Researcher: A helical lysine on the target, HDC06929, touches both chains of this antibody Fv.

The target is: MFPDLPQKPPRTLRYVEKAFDLVKSKKHVRDVVILNESGHPVMSTMDREDAVQFSGPFQAIRGRLERGMSKIDPTDELLMLRIRTRTNEVLLVPDSKITLLVVQNAHDYFEK

The starting design is: VH: EVTLKESGPALVKPTQTLTLTCTFSGFPLSIKFVQVGWIRQPPGKALEWLANIYLGGISDYNPSLKNRLTISKDTSKNQVVLTMTNMDPVDTATYYCARVRMSGLSVWGQGTMVTVSS VL: DIQMTQSPSSLSASVGDRVTITCLASEDINKYLAWYQQKPGKAPKLLIYAASTLQSGVPSRFSGSGSGTDYTLTISSLQPEDFATYYCQQKSNLLYTFGGGTKVEIK

A model of the two together, with the target as the first chain:
């Protein structure tokens, strides 16, 4: 049995600000949310109330996926979750003790 | 619900810098949790979006106004501040601040008229 | 950037008329569109978001429809308080754009 992995260090405020600015500058990005370890928004293009309501379901899906993956292979780690709908694409990226949530337009995959 | 009120000068001379303040009040929430945008409307003309400031203090600007705009939050005063440099008579307009939601610009201030003339 | 073309620029109508206002986007905005009403001397008021969802407190005579690039605001039976200017606004990205407005006047 492998020992528990050490916890990753938290990201600095400057790193988080740079990541937020980089992602929101990309074409077709509709919203960006950065959540802390408790799932609370600390940077967001959404109002805090909207960010909480929007992020909840995706955080729940993430939690279930991480538990399931740990049962399959405890040495693996979820790096990215991408959910494509008819109208948008939601990207969830865990990064140390923060979570990046991106909402972007679904434009190229459904041109038929 | 929250309320917003714009304040600033009614008259600005060409080339001066305009400073506008949006004061957030009502329910006891801090402005640091509220997204605010600025919109202007020249007399008899359409609405034009200027800038948004987001949770965490990061912002976006109307690209056609090229570095003339700066938006910031002062959480100790529950205020958002917009500055616009090098004012010109074409910038004469009513300036609004508004709460930015996923639904849209849900709550607007009453607006403040700014005239730019010699 | 996404441009919004609104038509007509003005119209005249009588109380009880059905009024239709259109908004065309320069690219697919995936129903991320809002409608605002502005009465003279007042700030705009959000009517409709996500193309077709009524904001709380908005009368049911207002409706929105459309998809892709083509969107419509309809007032099913015009009331005296509906004489105003109406604006569409796209929200499909972080660089908001408004339509040119449609002034609805008393005939």
């Amino acid at each position: 049995m492998f020992p528990d992995l050490p916890q990753k260090p938290p990201r600095t405020l400057r790193y988080v600000e740079k990541a937020f600015d980089l992602v929101k500058s990309k074409k077709h990005v509709r919203d960006v949310v950065i959540l802390n370890e408790s799932g609370h928004p600390v940077m967001s293009t959404m109002d805090r109330e909207d960010a909480v309501q929007f992020s909840g379901p995706f955080q729940a899906i993430r939690g279930r996926l991480e538990r399931g993956m740990s049962k399959i292979d405890p040495t693996d780690e979820l790096l990215m979750l991408r959910i494509r709908t008819r109208t948008n694409e939601v990207l969830l990226v865990p990064d140390s003790k923060i979570t990046l949530l991106v909402v972007q337009n679904a434009h190229d995959y459904f041109e038929k | 619900e929250v309320t917003l009120k714009e304040s600033g000068p009614a008259l600005v001379k060409p080339t001066q810098t305009l400073t506008l303040t949006c004061t957030f009040s009502g329910f006891p929430l801090s402005i640091k949790f509220v997204q605010v945008g600025w919109i202007r409307q020249p007399p008899g003309k359409a609405l034009e979006w200027l800038a948004n400031i987001y949770l965490g203090g990061i912002s976006d600007y109307n690209p056609s106004l090229k570095n003339r705009l700066t938006i910031s939050k002062d959480t100790s005063k529950n205020q958002v501040v917009l500055t616009m440099t090098n004012m010109d008579p074409v910038d004469t307009a009513t300036y609004y601040c508004a709460r930015v939601r996923m639904s849209g610009l849900s709550v607007w201030g009453q607006g403040t008229m700014v005239t730019v003339s010699s | 950037d996404i441009q919004m073309t609104q038509s007509p620029s003005s119209l005249s109508a009588s109380v009880g008329d059905r009024v239709t206002i259109t908004c065309l986007a320069s690219e697919d905005i995936n129903k991320y569109l809002a409608w605002y009403q502005q009465k003279p001397g007042k700030a705009p008021k959000l009517l409709i978001y996500a193309a077709s969802t009524l904001q709380s407190g908005v009368p049911s005579r207002f409706s929105g429809s459309g998809s892709g690039t083509d969107y419509t605001l309809t007032i099913s039976s015009l009331q005296p308080e509906d004489f105003a200017t109406y604006y569409c606004q796209q929200k499909s990205n972080l660089l908001y754009t408004f339509g040119g407005g449609t002034k609805v006047e008393i005939k």

How are its variants judged?

Modeller: Every effect rests on how a structure prediction rates the interface, so structures and outcomes alike are computed, not measured. That lysine is Lys24. Binder residues carry HC or LC for heavy or light chain, unlabelled residues are the target's, and numbering is sequential along each chain. Each variant is compared with the parent sequence, the best design so far.

Researcher: What do HC p.Leu55Thr and HC p.Asp60Ser do?

Modeller: The modelled interface deteriorates sharply, leaving no reliable pose. HC Leu55 normally lies along Pro41 to Ser44, and HC Asp60 forms a salt bridge with Lys24. Losing either the hydrophobic bulk or the charge could be responsible.

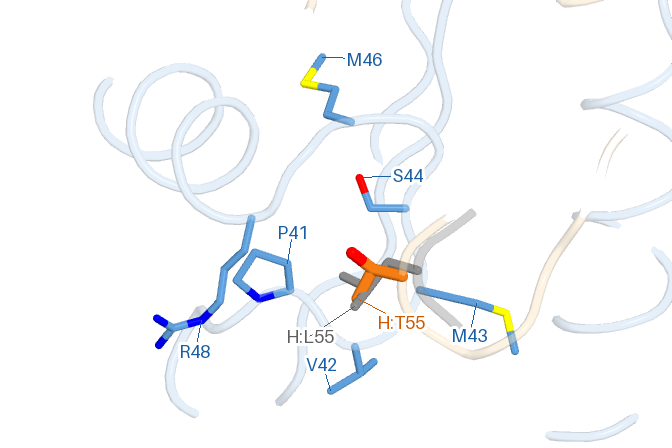
HC p.Leu55Thr near Pro41 to Ser44, with the old side chain gray, the new one orange and target residues blue. Throughout, dashed lines are the polar contacts of just the one model drawn; a bond that most other predictions lack is treated as absent in the text.

Researcher: And HC p.Arg101Tyr with LC p.Leu94Ile?

Modeller: This scores far below the parent sequence. HC Arg101 pairs with Glu49 and Asp50, while LC Leu94 touches Lys24, Arg30 and Thr45. The variant cannot be placed confidently, so its contacts offer no explanation.

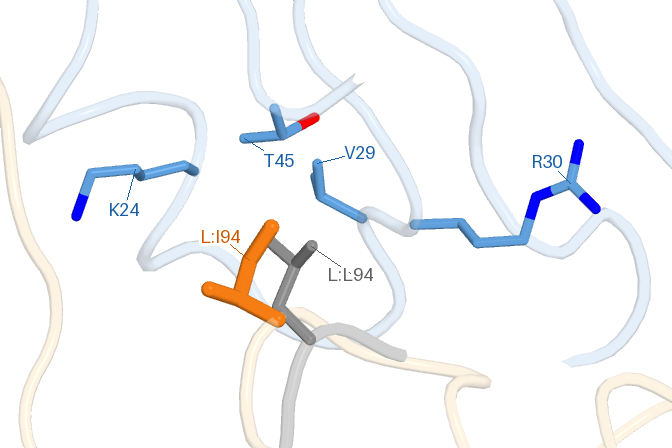
LC p.Leu94Ile beside Lys24, Arg30 and Thr45.

Researcher: What about HC p.Ile58Ser?

Modeller: The modelled interface improves, and this becomes the parent sequence. Isoleucine rests against Phe20, Asp21 and Lys24; serine keeps the Phe20 contact and hydrogen-bonds to Asp21. A small hydroxyl side chain probably suits this partly charged helix face. LC Asn30 also reaches Arg30.

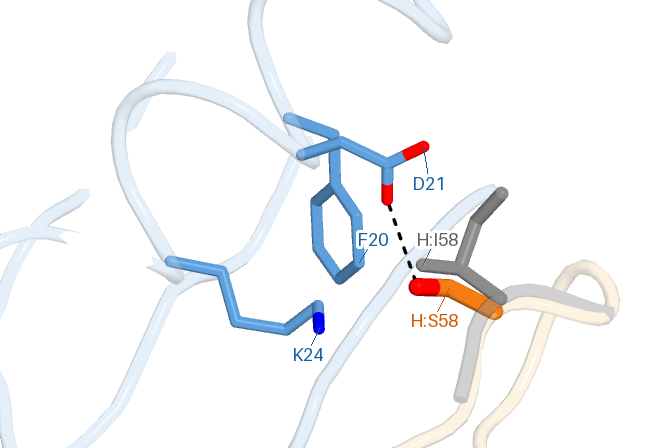
HC p.Ile58Ser beside Phe20, Asp21 and Lys24.

Researcher: HC p.Phe33Trp with LC p.Tyr32Phe?

Modeller: It scores level with the parent sequence, which stays. HC Trp33 preserves the packing and backbone hydrogen bond with Arg48. LC Phe32 still leans on Arg30 but, lacking a hydroxyl, loses hydrogen bonds to Arg30 and Asn88, which seem dispensable in this combination.

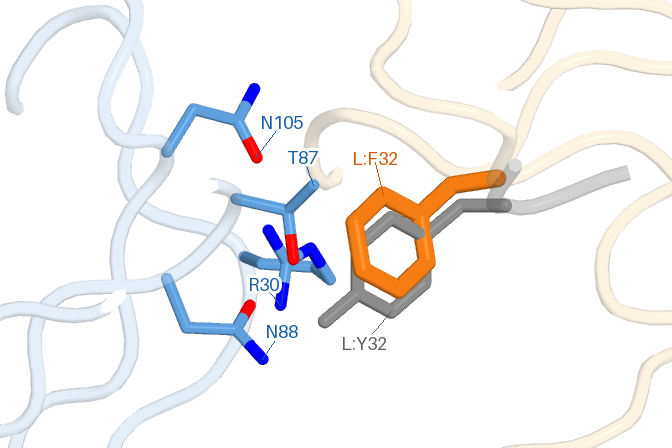
LC p.Tyr32Phe near Arg30 and Asn88.

Researcher: How does HC p.Met102Arg fare?

Modeller: The modelled interface holds steady, and the mutation is not kept. Like methionine, arginine lies against Met46, Asp50 and Phe54. It adds a salt bridge to Asp31 without evident benefit.

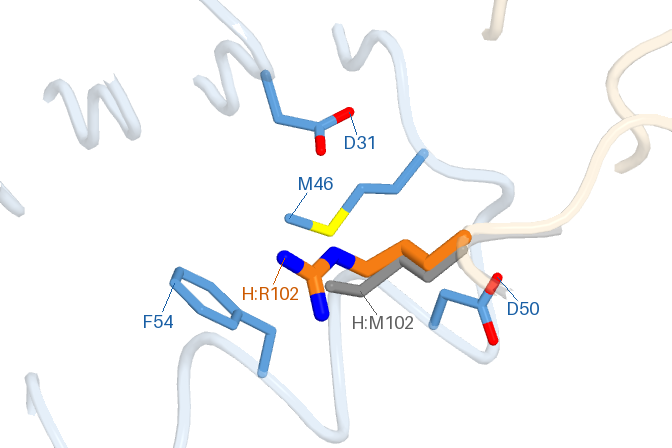
HC p.Met102Arg among Asp31, Met46, Asp50 and Phe54.

Researcher: And HC p.Lys32Glu with HC p.Leu55Thr?

Modeller: That scores below the parent sequence. HC position 32 makes no lasting contact either way. HC Thr55 retains Ser44, including the backbone hydrogen bond, but loses leucine's reach across Pro41, Val42 and Met43. Reduced packing is the likelier cause, though neither mutation is isolated.

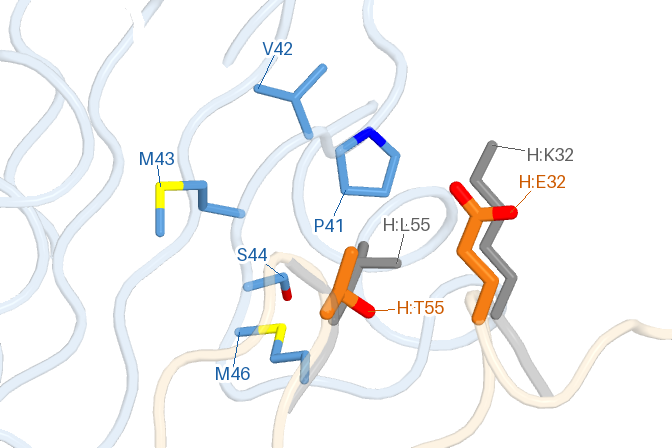
HC p.Leu55Thr and HC p.Lys32Glu, shown with Pro41 to Ser44.

Researcher: What of HC p.Met102Tyr with LC p.Asp28Leu?

Modeller: It scores about the same, so the parent sequence stands. HC Tyr102 keeps Met46 and Asp50 but loses Phe54. Neither residue at LC position 28 steadily engages the target.

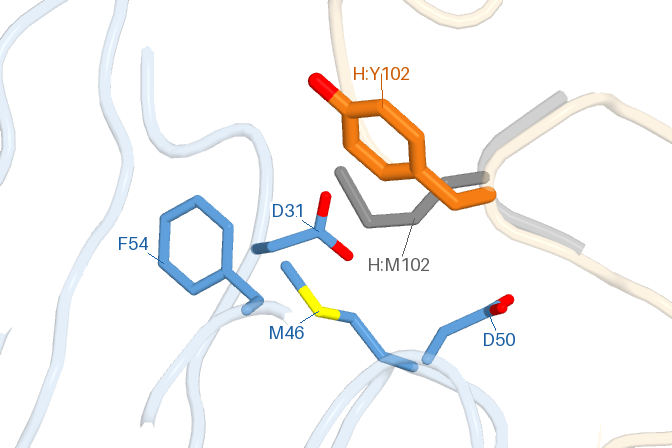
HC p.Met102Tyr near Met46, Asp50 and Phe54.

Researcher: HC p.Ser58Asn with LC p.Asp28Asn?

Modeller: The modelled interface deteriorates greatly, and no dependable pose emerges. LC Asp28 has no stable contact to lose, so I suspect asparagine fits poorly where HC Ser58 meets Phe20 and Asp21.

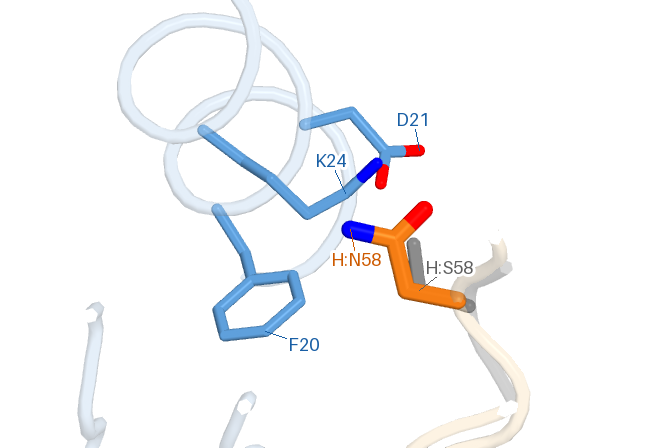
HC p.Ser58Asn overlaid on the parent sequence's pose, beside Phe20, Asp21 and Lys24.

Researcher: How about HC p.Phe33Tyr with HC p.Asp60Tyr?

Modeller: The pair scores far below the parent sequence. HC Tyr33 keeps the Arg48 contacts. HC Tyr60 touches Lys24 and bonds to its backbone, but the salt bridge disappears, as does HC Tyr54's contact with that lysine. The missing negative charge plausibly matters most.

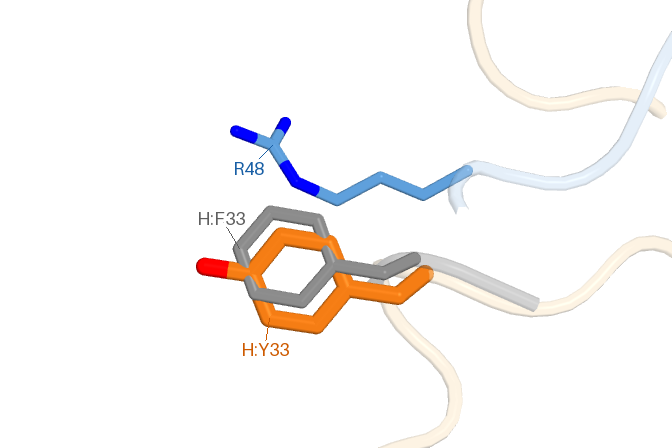
HC p.Phe33Tyr beside Arg48.

Researcher: And HC p.Tyr54Leu with LC p.Glu27Val?

Modeller: The modelled interface deteriorates markedly. HC Leu54 retains Lys24 and Thr45 and adds Phe20, while LC Val27 loses only a glancing contact with His28. LC Tyr32's hydrogen bond to Arg30 also goes, but these changes hardly explain so large a drop.

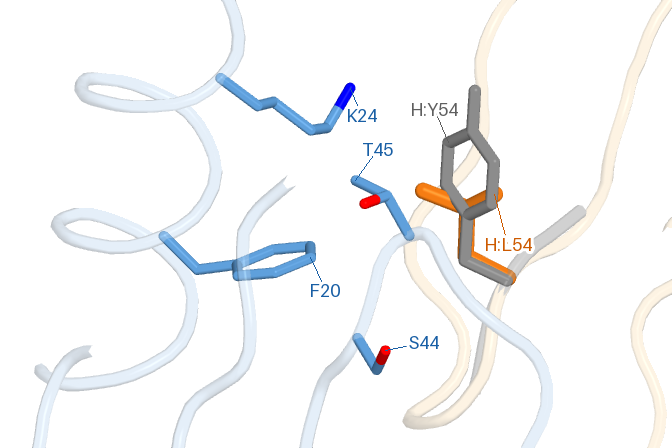
HC p.Tyr54Leu near Phe20, Lys24 and Thr45.

Researcher: What happens with HC p.Gln35Leu and LC p.Leu94Glu?

Modeller: The variant scores far below the parent sequence and sits differently. HC Gln35 bonds to Thr45's backbone, which leucine's side chain cannot do; it meets Arg30 instead. LC Glu94 leaves Lys24, Arg30 and Thr45 for Asn105. Either mutation could drive the shift.

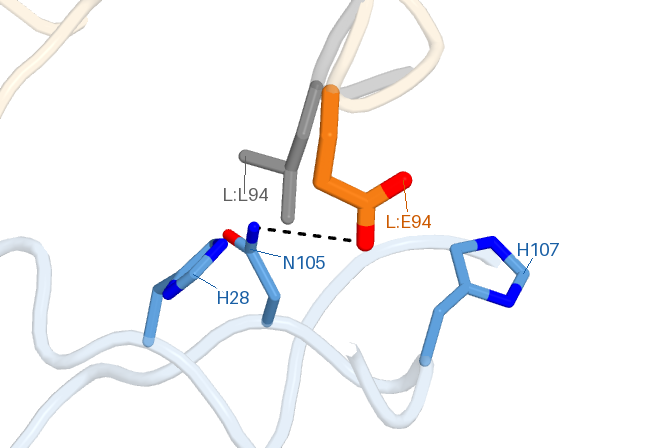
LC p.Leu94Glu near His28, Asn105 and His107, with the old binder overlaid on the new pose.

Researcher: HC p.Phe33Glu with LC p.Leu94Arg?

Modeller: This scores above the parent sequence, and both carry forward. HC Glu33 keeps phenylalanine's contacts with Arg48. LC Arg94 adds hydrogen bonds to the backbone of Lys24, Val29 and Arg30, which may outweigh placing a positive charge near Lys24. The credit cannot be divided.

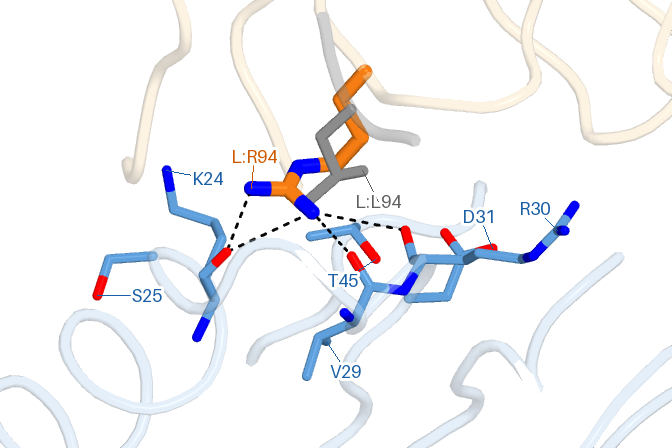
LC p.Leu94Arg beside Lys24, Val29, Arg30 and Thr45.

Researcher: And HC p.Tyr54Asp with HC p.Arg99Tyr?

Modeller: The modelled interface deteriorates steeply. HC Asp54 keeps Thr45 and gains a salt bridge to Lys24, but HC Tyr99 trades salt bridges with Asp47 and Glu49 for a hydrogen bond and packing against Asp47. HC Gln35 also loses Met46. The acidic patch may need arginine's charge, though removing HC Tyr54's ring could contribute.

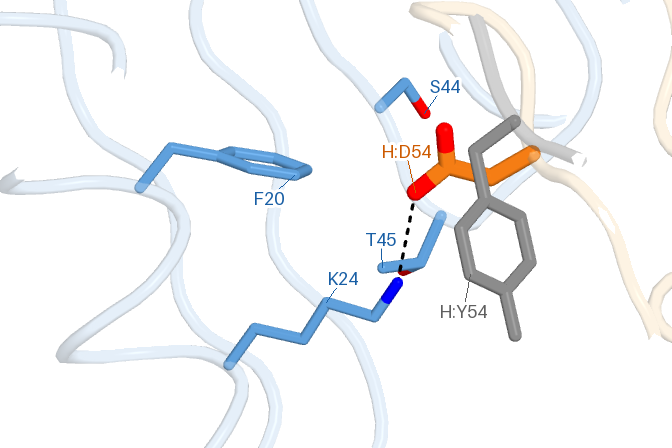
HC p.Tyr54Asp near Lys24, Ser44 and Thr45.

Researcher: What does HC p.Ser58Trp do?

Modeller: It scores far below the parent sequence. Tryptophan still bonds to Asp21 and spreads over the helix, but serine's hydrogen bond to Lys24 is gone, along with LC Arg94's to Arg30. Taken with isoleucine and asparagine, this suggests larger side chains fit badly here.

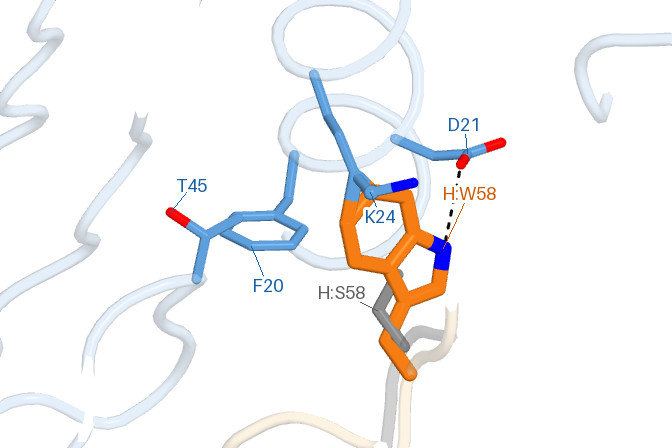
HC p.Ser58Trp beside Phe20, Asp21 and Lys24.

Researcher: HC p.Arg101Tyr with LC p.Ser92Gly?

Modeller: The modelled interface improves, and both are kept. HC Tyr101 rests on Asp47, giving up salt bridges to Asp47, Glu49 and Asp50. LC Gly92 grazes Arg30, as serine does, and also Asn105. HC Glu33 gains a salt bridge to Arg48, so the interface may settle more favorably. The same tyrosine appears in the poor variant with LC p.Leu94Ile, so the accompanying residues apparently matter.

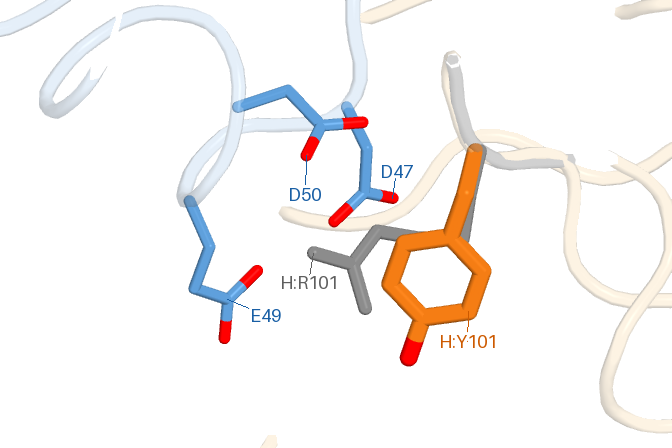
HC p.Arg101Tyr beside Asp47, Glu49 and Asp50.

Researcher: Which design is best overall?

Modeller: That variant, which scores far above the start with a confidently predicted interface. It carries HC p.Phe33Glu, HC p.Ile58Ser, HC p.Arg101Tyr, LC p.Ser92Gly and LC p.Leu94Arg.

Its sequence is: VH: EVTLKESGPALVKPTQTLTLTCTFSGFPLSIKEVQVGWIRQPPGKALEWLANIYLGGSSDYNPSLKNRLTISKDTSKNQVVLTMTNMDPVDTATYYCARVYMSGLSVWGQGTMVTVSS VL: DIQMTQSPSSLSASVGDRVTITCLASEDINKYLAWYQQKPGKAPKLLIYAASTLQSGVPSRFSGSGSGTDYTLTISSLQPEDFATYYCQQKGNRLYTFGGGTKVEIK

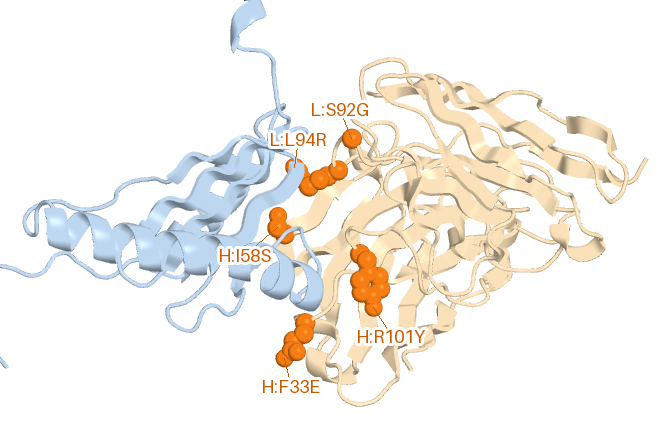
The final complex, with the target pale blue, the binder pale orange and side chains differing from the start as orange spheres.

Researcher: What does this target want from a binder?

Modeller: The predictions favor surrounding Lys24 with a small hydroxyl at HC 58, an acid at HC 60, tyrosine at HC 54 and a backbone-binding arginine at LC 94. Along Pro41 to Glu49, they favor hydrophobic leucine at HC 55, hydrogen-bonding glutamine at HC 35, glutamate at HC 33 facing Arg48, and arginine at HC 99 facing the acids. HC Tyr101 works alongside LC Gly92, and HC 102 tolerates several large side chains. Most of these preferences are inferred from paired mutations. The changes to avoid appear to be enlarging HC Ser58, shortening HC Leu55, and neutralizing HC Asp60 or HC Arg99.